Client: My target is large ribosomal subunit protein bL21c: MKYAIVEISGRQFWIETGKYYDLNRIPTELEKEIILNRVLLANNDGEILIGKPYLDSVKVKGKILEHLRGRKTIVYKMRPKKKTRKKQGHRQDLTRVLIEEIKIN

My starting binder is a nanobody: QVQLQESGGGLVQPGGSLRLSCAASGFPSDEIASSWVRQAPGEGREWVSSIMWRNGEPYYADSVKGRFTIARDNVKNTLYLLMDSLKSDDTAVYYCARLYLRRGDYKLSWGQGTQVTVSS

Computed backbone of the complex, before any changes:
Amino acid sequence: MKYAIVEISGRQFWIETGKYYDLNRIPTELEKEIILNRVLLANNDGEILIGKPYLDSVKVKGKILEHLRGRKTIVYKMRPKKKTRKKQGHRQDLTRVLIEEIKIN
Amino acid sequence: QVQLQESGGGLVQPGGSLRLSCAASGFPSDEIASSWVRQAPGEGREWVSSIMWRNGEPYYADSVKGRFTIARDNVKNTLYLLMDSLKSDDTAVYYCARLYLRRGDYKLSWGQGTQVTVSS
Repeated sequence: MKYAIVEISGRQFWIETGKYYDLNRIPTELEKEIILNRVLLANNDGEILIGKPYLDSVKVKGKILEHLRGRKTIVYKMRPKKKTRKKQGHRQDLTRVLIEEIKIN
Repeated sequence: QVQLQESGGGLVQPGGSLRLSCAASGFPSDEIASSWVRQAPGEGREWVSSIMWRNGEPYYADSVKGRFTIARDNVKNTLYLLMDSLKSDDTAVYYCARLYLRRGDYKLSWGQGTQVTVSS
């Protein structure tokens, strides 16, 4: 069985080929393929590989299935007396990603 | 470095049960995931089960699903594998492996293994 542990936005996720996961928003078109680069650990049929800190030899290919919990708009907060840089609002937007392949090489 | 020691192996009849333990000494940092991996004589290593630390979510190989349970005791810093309905095919040396973060670096530690033999 193949699985990997990937780091996304400072969190570690267990992923398997053929399963989907709801990840923090990825601003990419539906049905587009993406690569998850920050692979910490991979299991290749019992052989566990660990990165230093990431495994360059492992590529995780995913496909964007949908964006969930309503598309969040970026909300800027204006501070009345200061020219404050616009601040992105906090919203829990998720992107459902199907893991298509964990390629180890 | 974290030192891991497995225990709880032994000889058991088919249909029997065992509880494996993996104690850690010198646990240094945030644990990410812990795993049980087994190796039968003349075979490659086979992944058995894992648990993700942050959410406690367990994962099992199809060959053991429904028979084995992975668990963790945070107070004792010990990983367990509860094995029920044992079969001769479960005969192997069982190793624990623990992935953790130390001083910004991800580290994997392995135990020395404990023998499980399922035989009449």

How does it sit?

Consultant: Every structure and binding change here is a computed prediction, not a measurement. Numbering runs sequentially along each chain, without an antibody scheme.

The binder's framework W47 and CDR2 residues S50, M52 and Y59 gather around target W14, on a strand. In CDR1, I32 rests against target Q12. In CDR3, Y106 hydrogen-bonds to target E7 and Q12, while L99 meets target L41. Framework W110 touches target I48.

Client: Take I32L/Y106K, replacing two neighbours of target Q12. Does it bring stronger predicted binding than the start?

Consultant: No, predicted binding weakens, so the start remains the incumbent, our best design so far. No reliable pose emerges. Losing the tyrosine's hydrogen bonds may matter, but either change could be responsible.

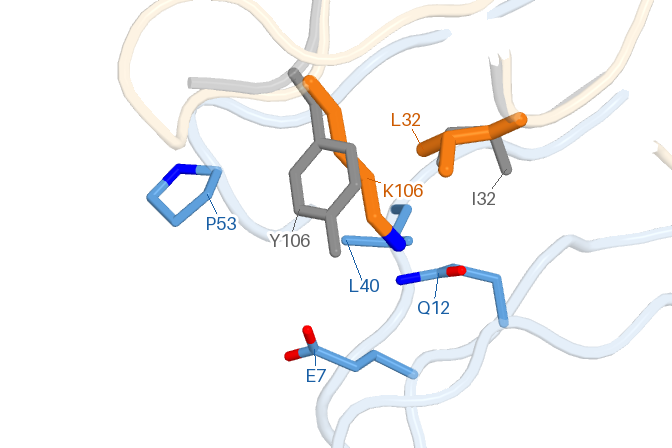
I32L/Y106K overlaid on the earlier pose, with old side chains gray, new ones orange, and target E7, Q12, L40 and P53 blue. In every panel, a dashed line is a polar contact in that particular model; some don't hold up in repeat predictions, and the text doesn't count them.

Client: S50E/K107F alters the serine against target W14 and a CDR3 lysine grazing target I50. Tell me whether it loses or gains affinity.

Consultant: It loses a great deal of predicted affinity, and its placement is uncertain. Burying a charged glutamate beside tryptophan is plausibly costly, though K107F may contribute.

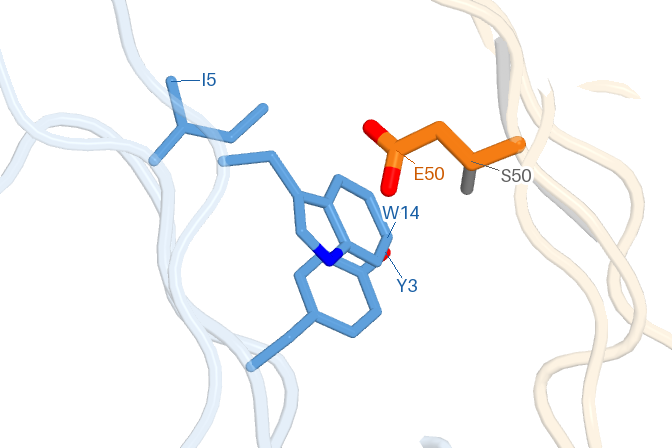
S50E overlaid on the earlier pose, with target Y3, I5 and W14.

Client: In CDR1, A33 only brushes target I5. How does A33V stack up against the incumbent?

Consultant: Ahead on predicted binding, so it becomes the incumbent. Valine nestles against target I5 and W14, its extra methyl groups probably filling a hydrophobic gap.

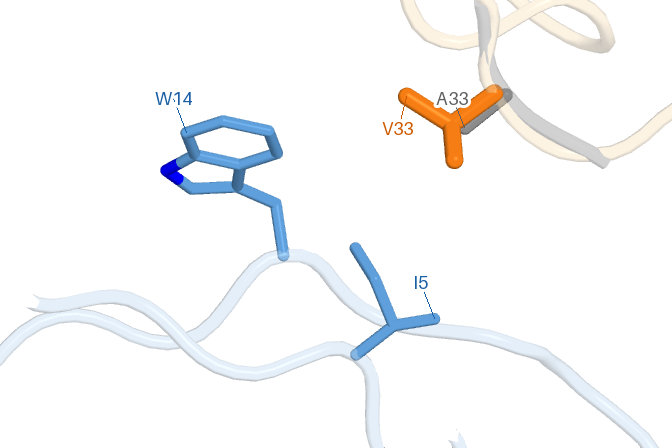
A33V with target I5 and W14.

Client: On that background, Y59V/Y106V replaces one tyrosine on target W14 and another contacting target E7, Q12, L40 and P53. Does binding strengthen?

Consultant: No, computed binding weakens sharply, with no dependable pose. Valine offers neither a broad ring nor a hydroxyl, so both sites may suffer.

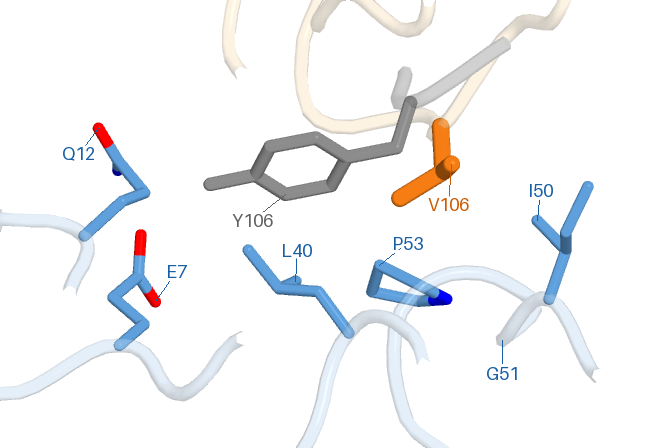
Y106V with target E7, Q12, L40 and P53.

Client: S50D/Y106N changes that same Y106 and the serine beside target W14. Is affinity lost or gained?

Consultant: Much is lost in the prediction, and the pose is unresolved. Aspartate may be poorly tolerated beside tryptophan, and asparagine may be too short to replace tyrosine.

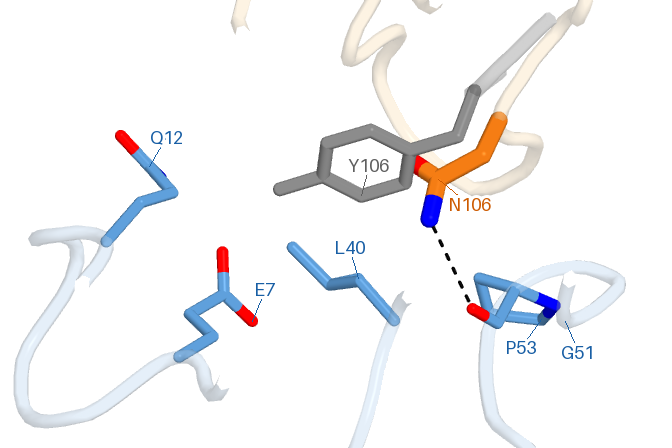
Y106N with target E7, Q12, L40 and P53.

Client: P28T/P58T replaces prolines in CDR1 and CDR2 that lack steady target contact. How does it compare?

Consultant: Roughly level on predicted binding, so the incumbent stays. Neither threonine engages the target consistently, which probably explains the indifference.

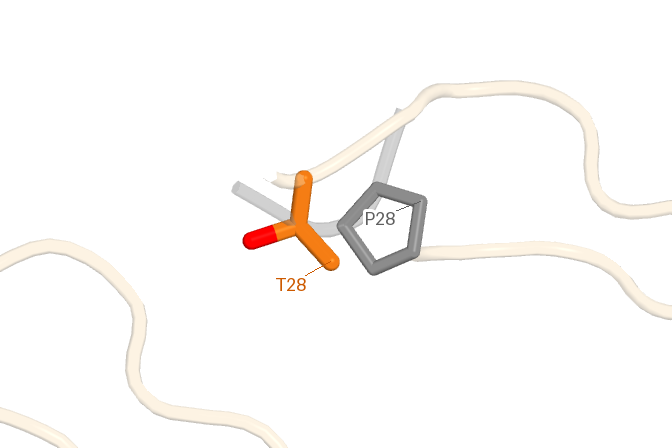
P28T, with no target residue near enough to draw.

Client: L101R/D105E changes two CDR3 residues, also without lasting target contacts. Does it bind more strongly?

Consultant: Yes, stronger binding is predicted, and both changes join A33V in the incumbent. R101 forms a salt bridge with target E7, while E105 remains unengaged. That charge pairing is the likelier cause, although no mutant isolates it.

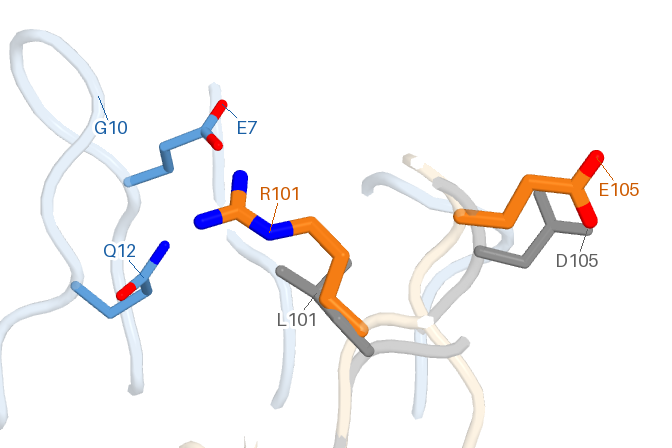
L101R/D105E with target E7, G10 and Q12.

Client: Y59K/Y106F removes the ring on target W14 and the hydroxyl by target E7 and Q12. Does affinity fall or rise?

Consultant: Expected affinity falls steeply, and no trustworthy pose appears. Keeping a ring at 106 is insufficient here, but Y59K prevents us from blaming the missing hydroxyl alone.

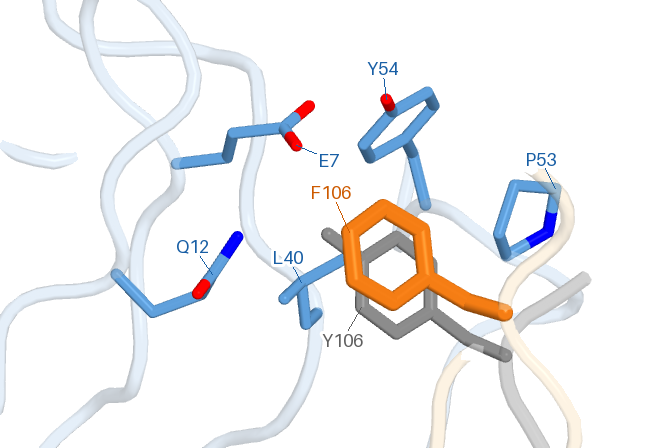
Y106F with target E7, Q12, L40, P53 and Y54.

Client: How does Y59L alone fare, swapping the tyrosine on target W14 for leucine?

Consultant: It trails the incumbent in modelled binding. Leucine touches target W14 and E16, and binder S50 gains contact with target Y3, but binder W47 loses target W14. A flat ring may organize this cluster better than a branched chain.

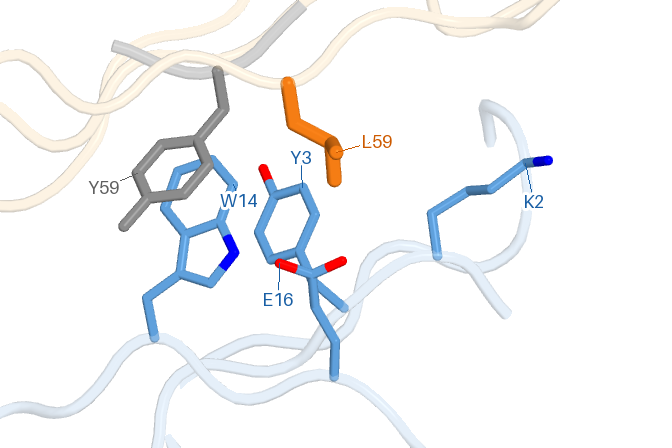
Y59L with target K2, Y3, W14 and E16.

Client: Y59R/R101Y replaces that tyrosine on target W14 and the arginine paired with target E7. Is binding stronger?

Consultant: No, it is predicted to be far weaker, with no settled placement. Tyrosine cannot preserve the salt bridge, and losing the ring at 59 may compound that.

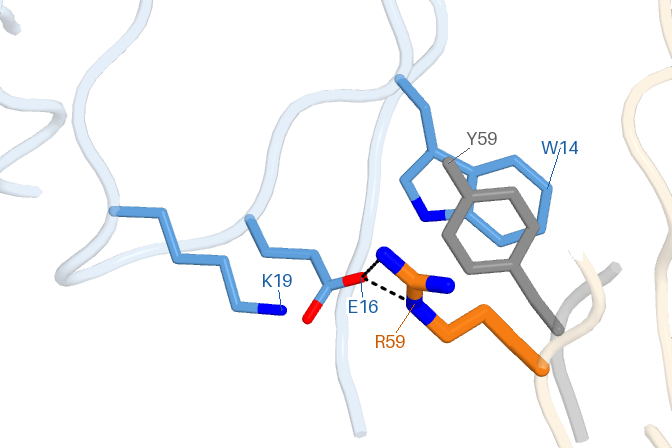
Y59R with target W14, E16 and K19.

Client: Y106Q replaces only the tyrosine that hydrogen-bonds to target E7 and Q12 and leans on target L40. Tell me whether affinity drops or grows.

Consultant: Predicted affinity drops. Glutamine lies against target L40, I50 and P53 and hydrogen-bonds to that proline's backbone, but the original hydrogen bonds disappear. Binder M52 gains target Q12, while binder V33 loses target I5. The new contacts apparently cannot repay those lost.

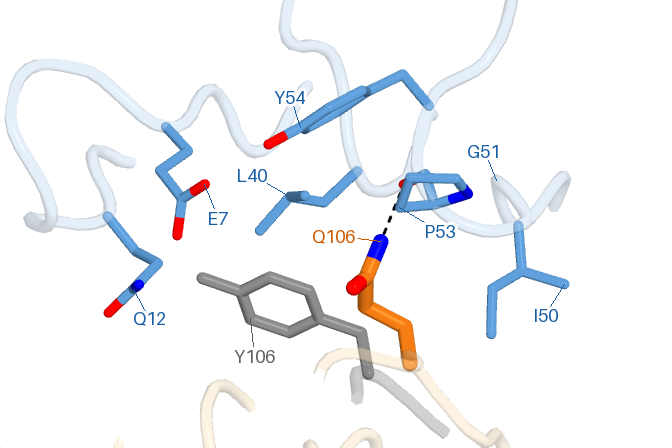
Y106Q with target E7, Q12, L40, I50 and P53.

Client: I32M/R101K alters the contacts with target Q12 and E7, respectively. Where does it stand against the incumbent?

Consultant: Far behind in computed binding, without a credible pose. Lysine keeps the charge but lacks arginine's reach, and methionine is more flexible than isoleucine. Either difference could matter.

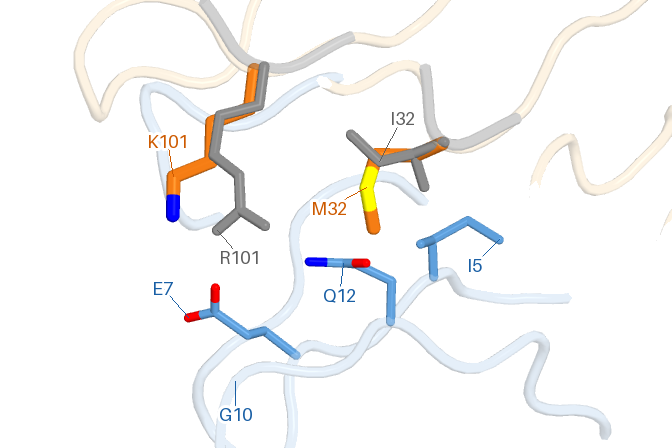
I32M/R101K overlaid on the earlier pose, with target I5, E7, G10 and Q12.

Client: Does Y59A, trimming the side chain on target W14 to a methyl, strengthen binding?

Consultant: No, predicted binding weakens greatly. Alanine still touches target W14, but costs more than leucine did, suggesting that the area covered matters.

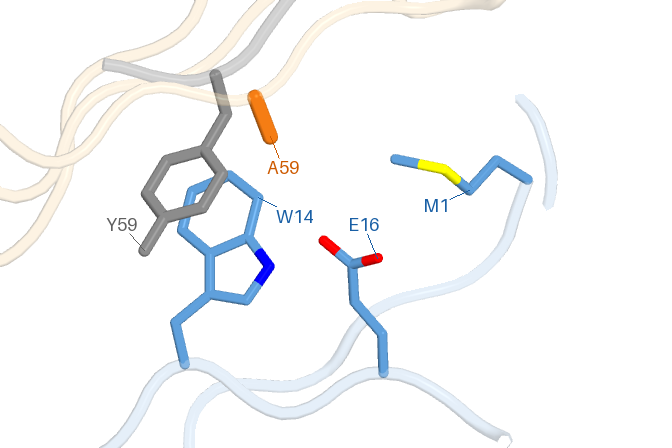
Y59A with target M1, W14 and E16.

Client: S50T adds a methyl to the serine against target W14. Does this mutant lose or gain affinity?

Consultant: It loses heavily in the prediction. Threonine only skims target Y3 and W14, binder W47 loses target M1, and binder L99 loses target L41. I infer a tight space where even a little bulk disturbs the surrounding fit.

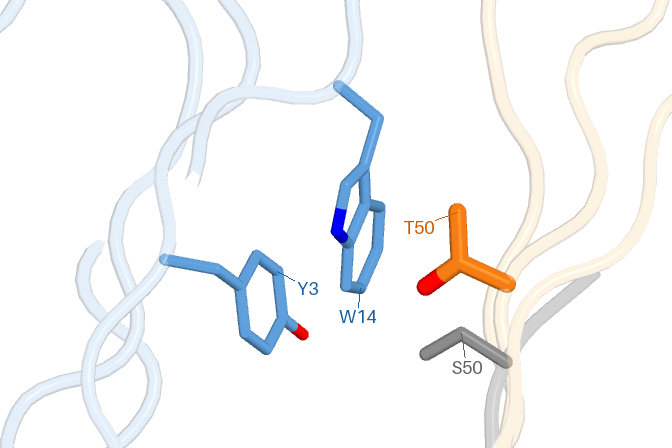
S50T with target Y3 and W14.

Client: I32W/V33F puts aromatics where isoleucine meets target Q12 and valine meets target I5 and W14. How does it measure up?

Consultant: Far below the incumbent in predicted binding, with its pose in doubt. The space that accommodates valine may not take phenylalanine, or the tryptophan may crowd its neighbours.

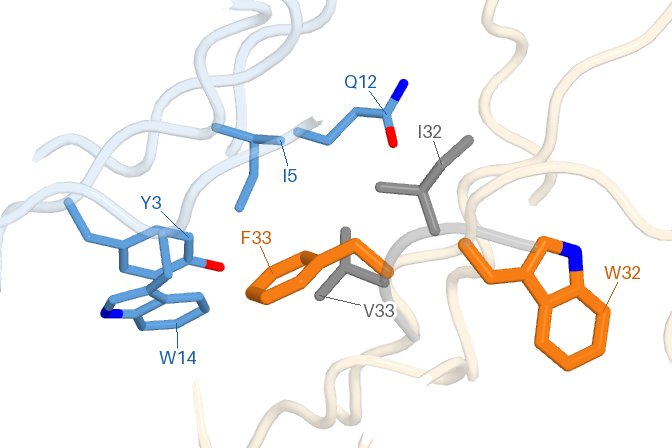
I32W/V33F overlaid on the earlier pose, with target Y3, I5, Q12 and W14.

Client: E31V/L108F changes a CDR1 glutamate with no stable target contact and a CDR3 leucine on target I50. Does stronger binding result?

Consultant: Yes, much stronger binding is predicted, making this the incumbent. F108 spans target L41 and I50, while V31 finds no steady partner. Binder W47 gains hydrogen bonds to target Y3 and, backbone to backbone, target G46. Binder L99 shifts from target L41 to L40. The larger ring probably covers this hydrophobic patch better, though E31V may share the credit.

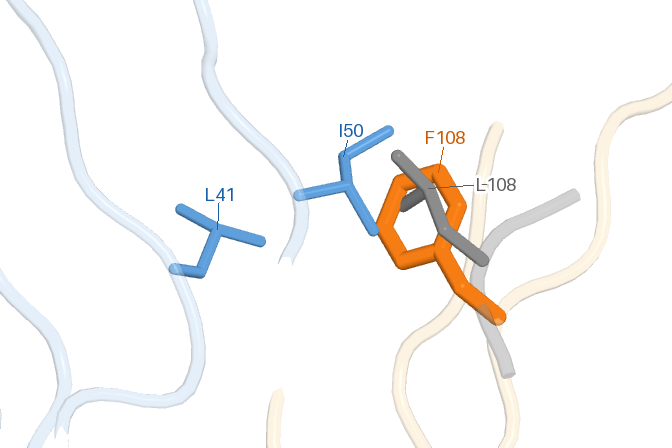
L108F with target L41 and I50.

Client: From there, Y59R alone replaces the tyrosine on target W14. Which way does affinity move?

Consultant: Predicted affinity falls a long way. Arginine still touches target W14 and forms a salt bridge with target E16, but sits near the positive target K19. The hydrogen bond to target Y3 passes from binder W47 to S50, W47 loses target W14, and binder L99 loses target L40. Repulsion and disrupted packing seem to outweigh the bridge.

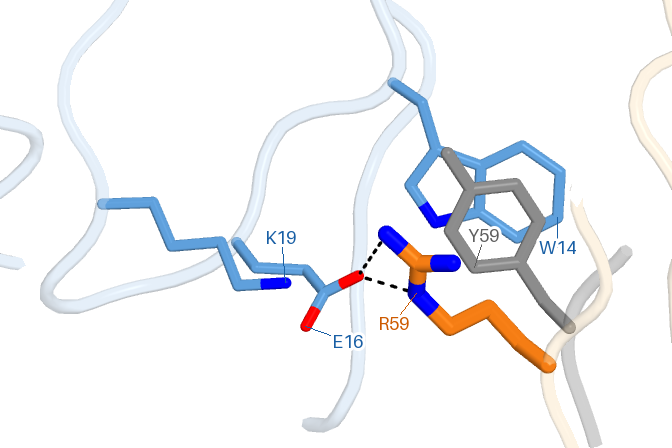
Y59R with target W14, E16 and K19.

Client: Which design is best overall?

Consultant: The one carrying E31V/A33V/L101R/D105E/L108F, with a confidently modelled interface and far better predicted binding than the start: QVQLQESGGGLVQPGGSLRLSCAASGFPSDVIVSSWVRQAPGEGREWVSSIMWRNGEPYYADSVKGRFTIARDNVKNTLYLLMDSLKSDDTAVYYCARLYRRRGEYKFSWGQGTQVTVSS

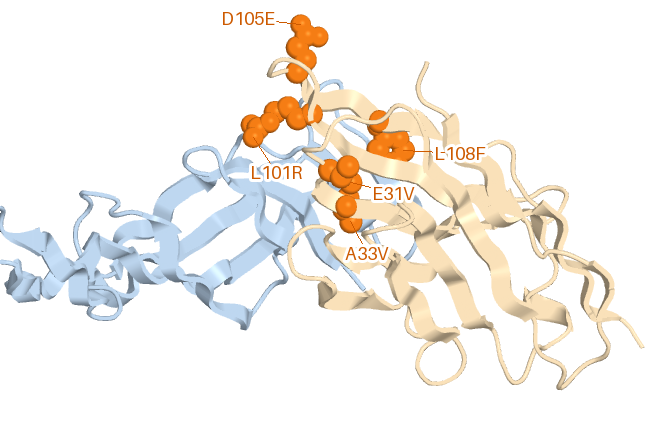
The whole final complex, with the target pale blue, the binder pale orange and side chains that differ from the start as orange spheres.

Client: What does this target want from a binder?

Consultant: The predictions favor a snug enclosure of target W14, built from the binder's W47, M52, a tyrosine at 59, a small serine at 50 and a modest hydrophobe, valine, at 33. At target E7 and Q12, they favor a hydrogen-bonding tyrosine at 106, with arginine at 101 supplying opposite charge and I32 alongside. Target L40, L41 and I50 suit hydrophobic cover from binder L99, F108 and W110. Support for R101 and F108 comes only from paired changes, and W47, M52, L99 and W110 are judged on contacts alone.

They disfavor shrinking or charging position 59, enlarging 50 and trading away Y106. Less certainly, they also disfavor bulky aromatics at 32 and 33 together. A new salt bridge or hydrogen bond appears to be a poor bargain when it costs an aromatic residue that already fits.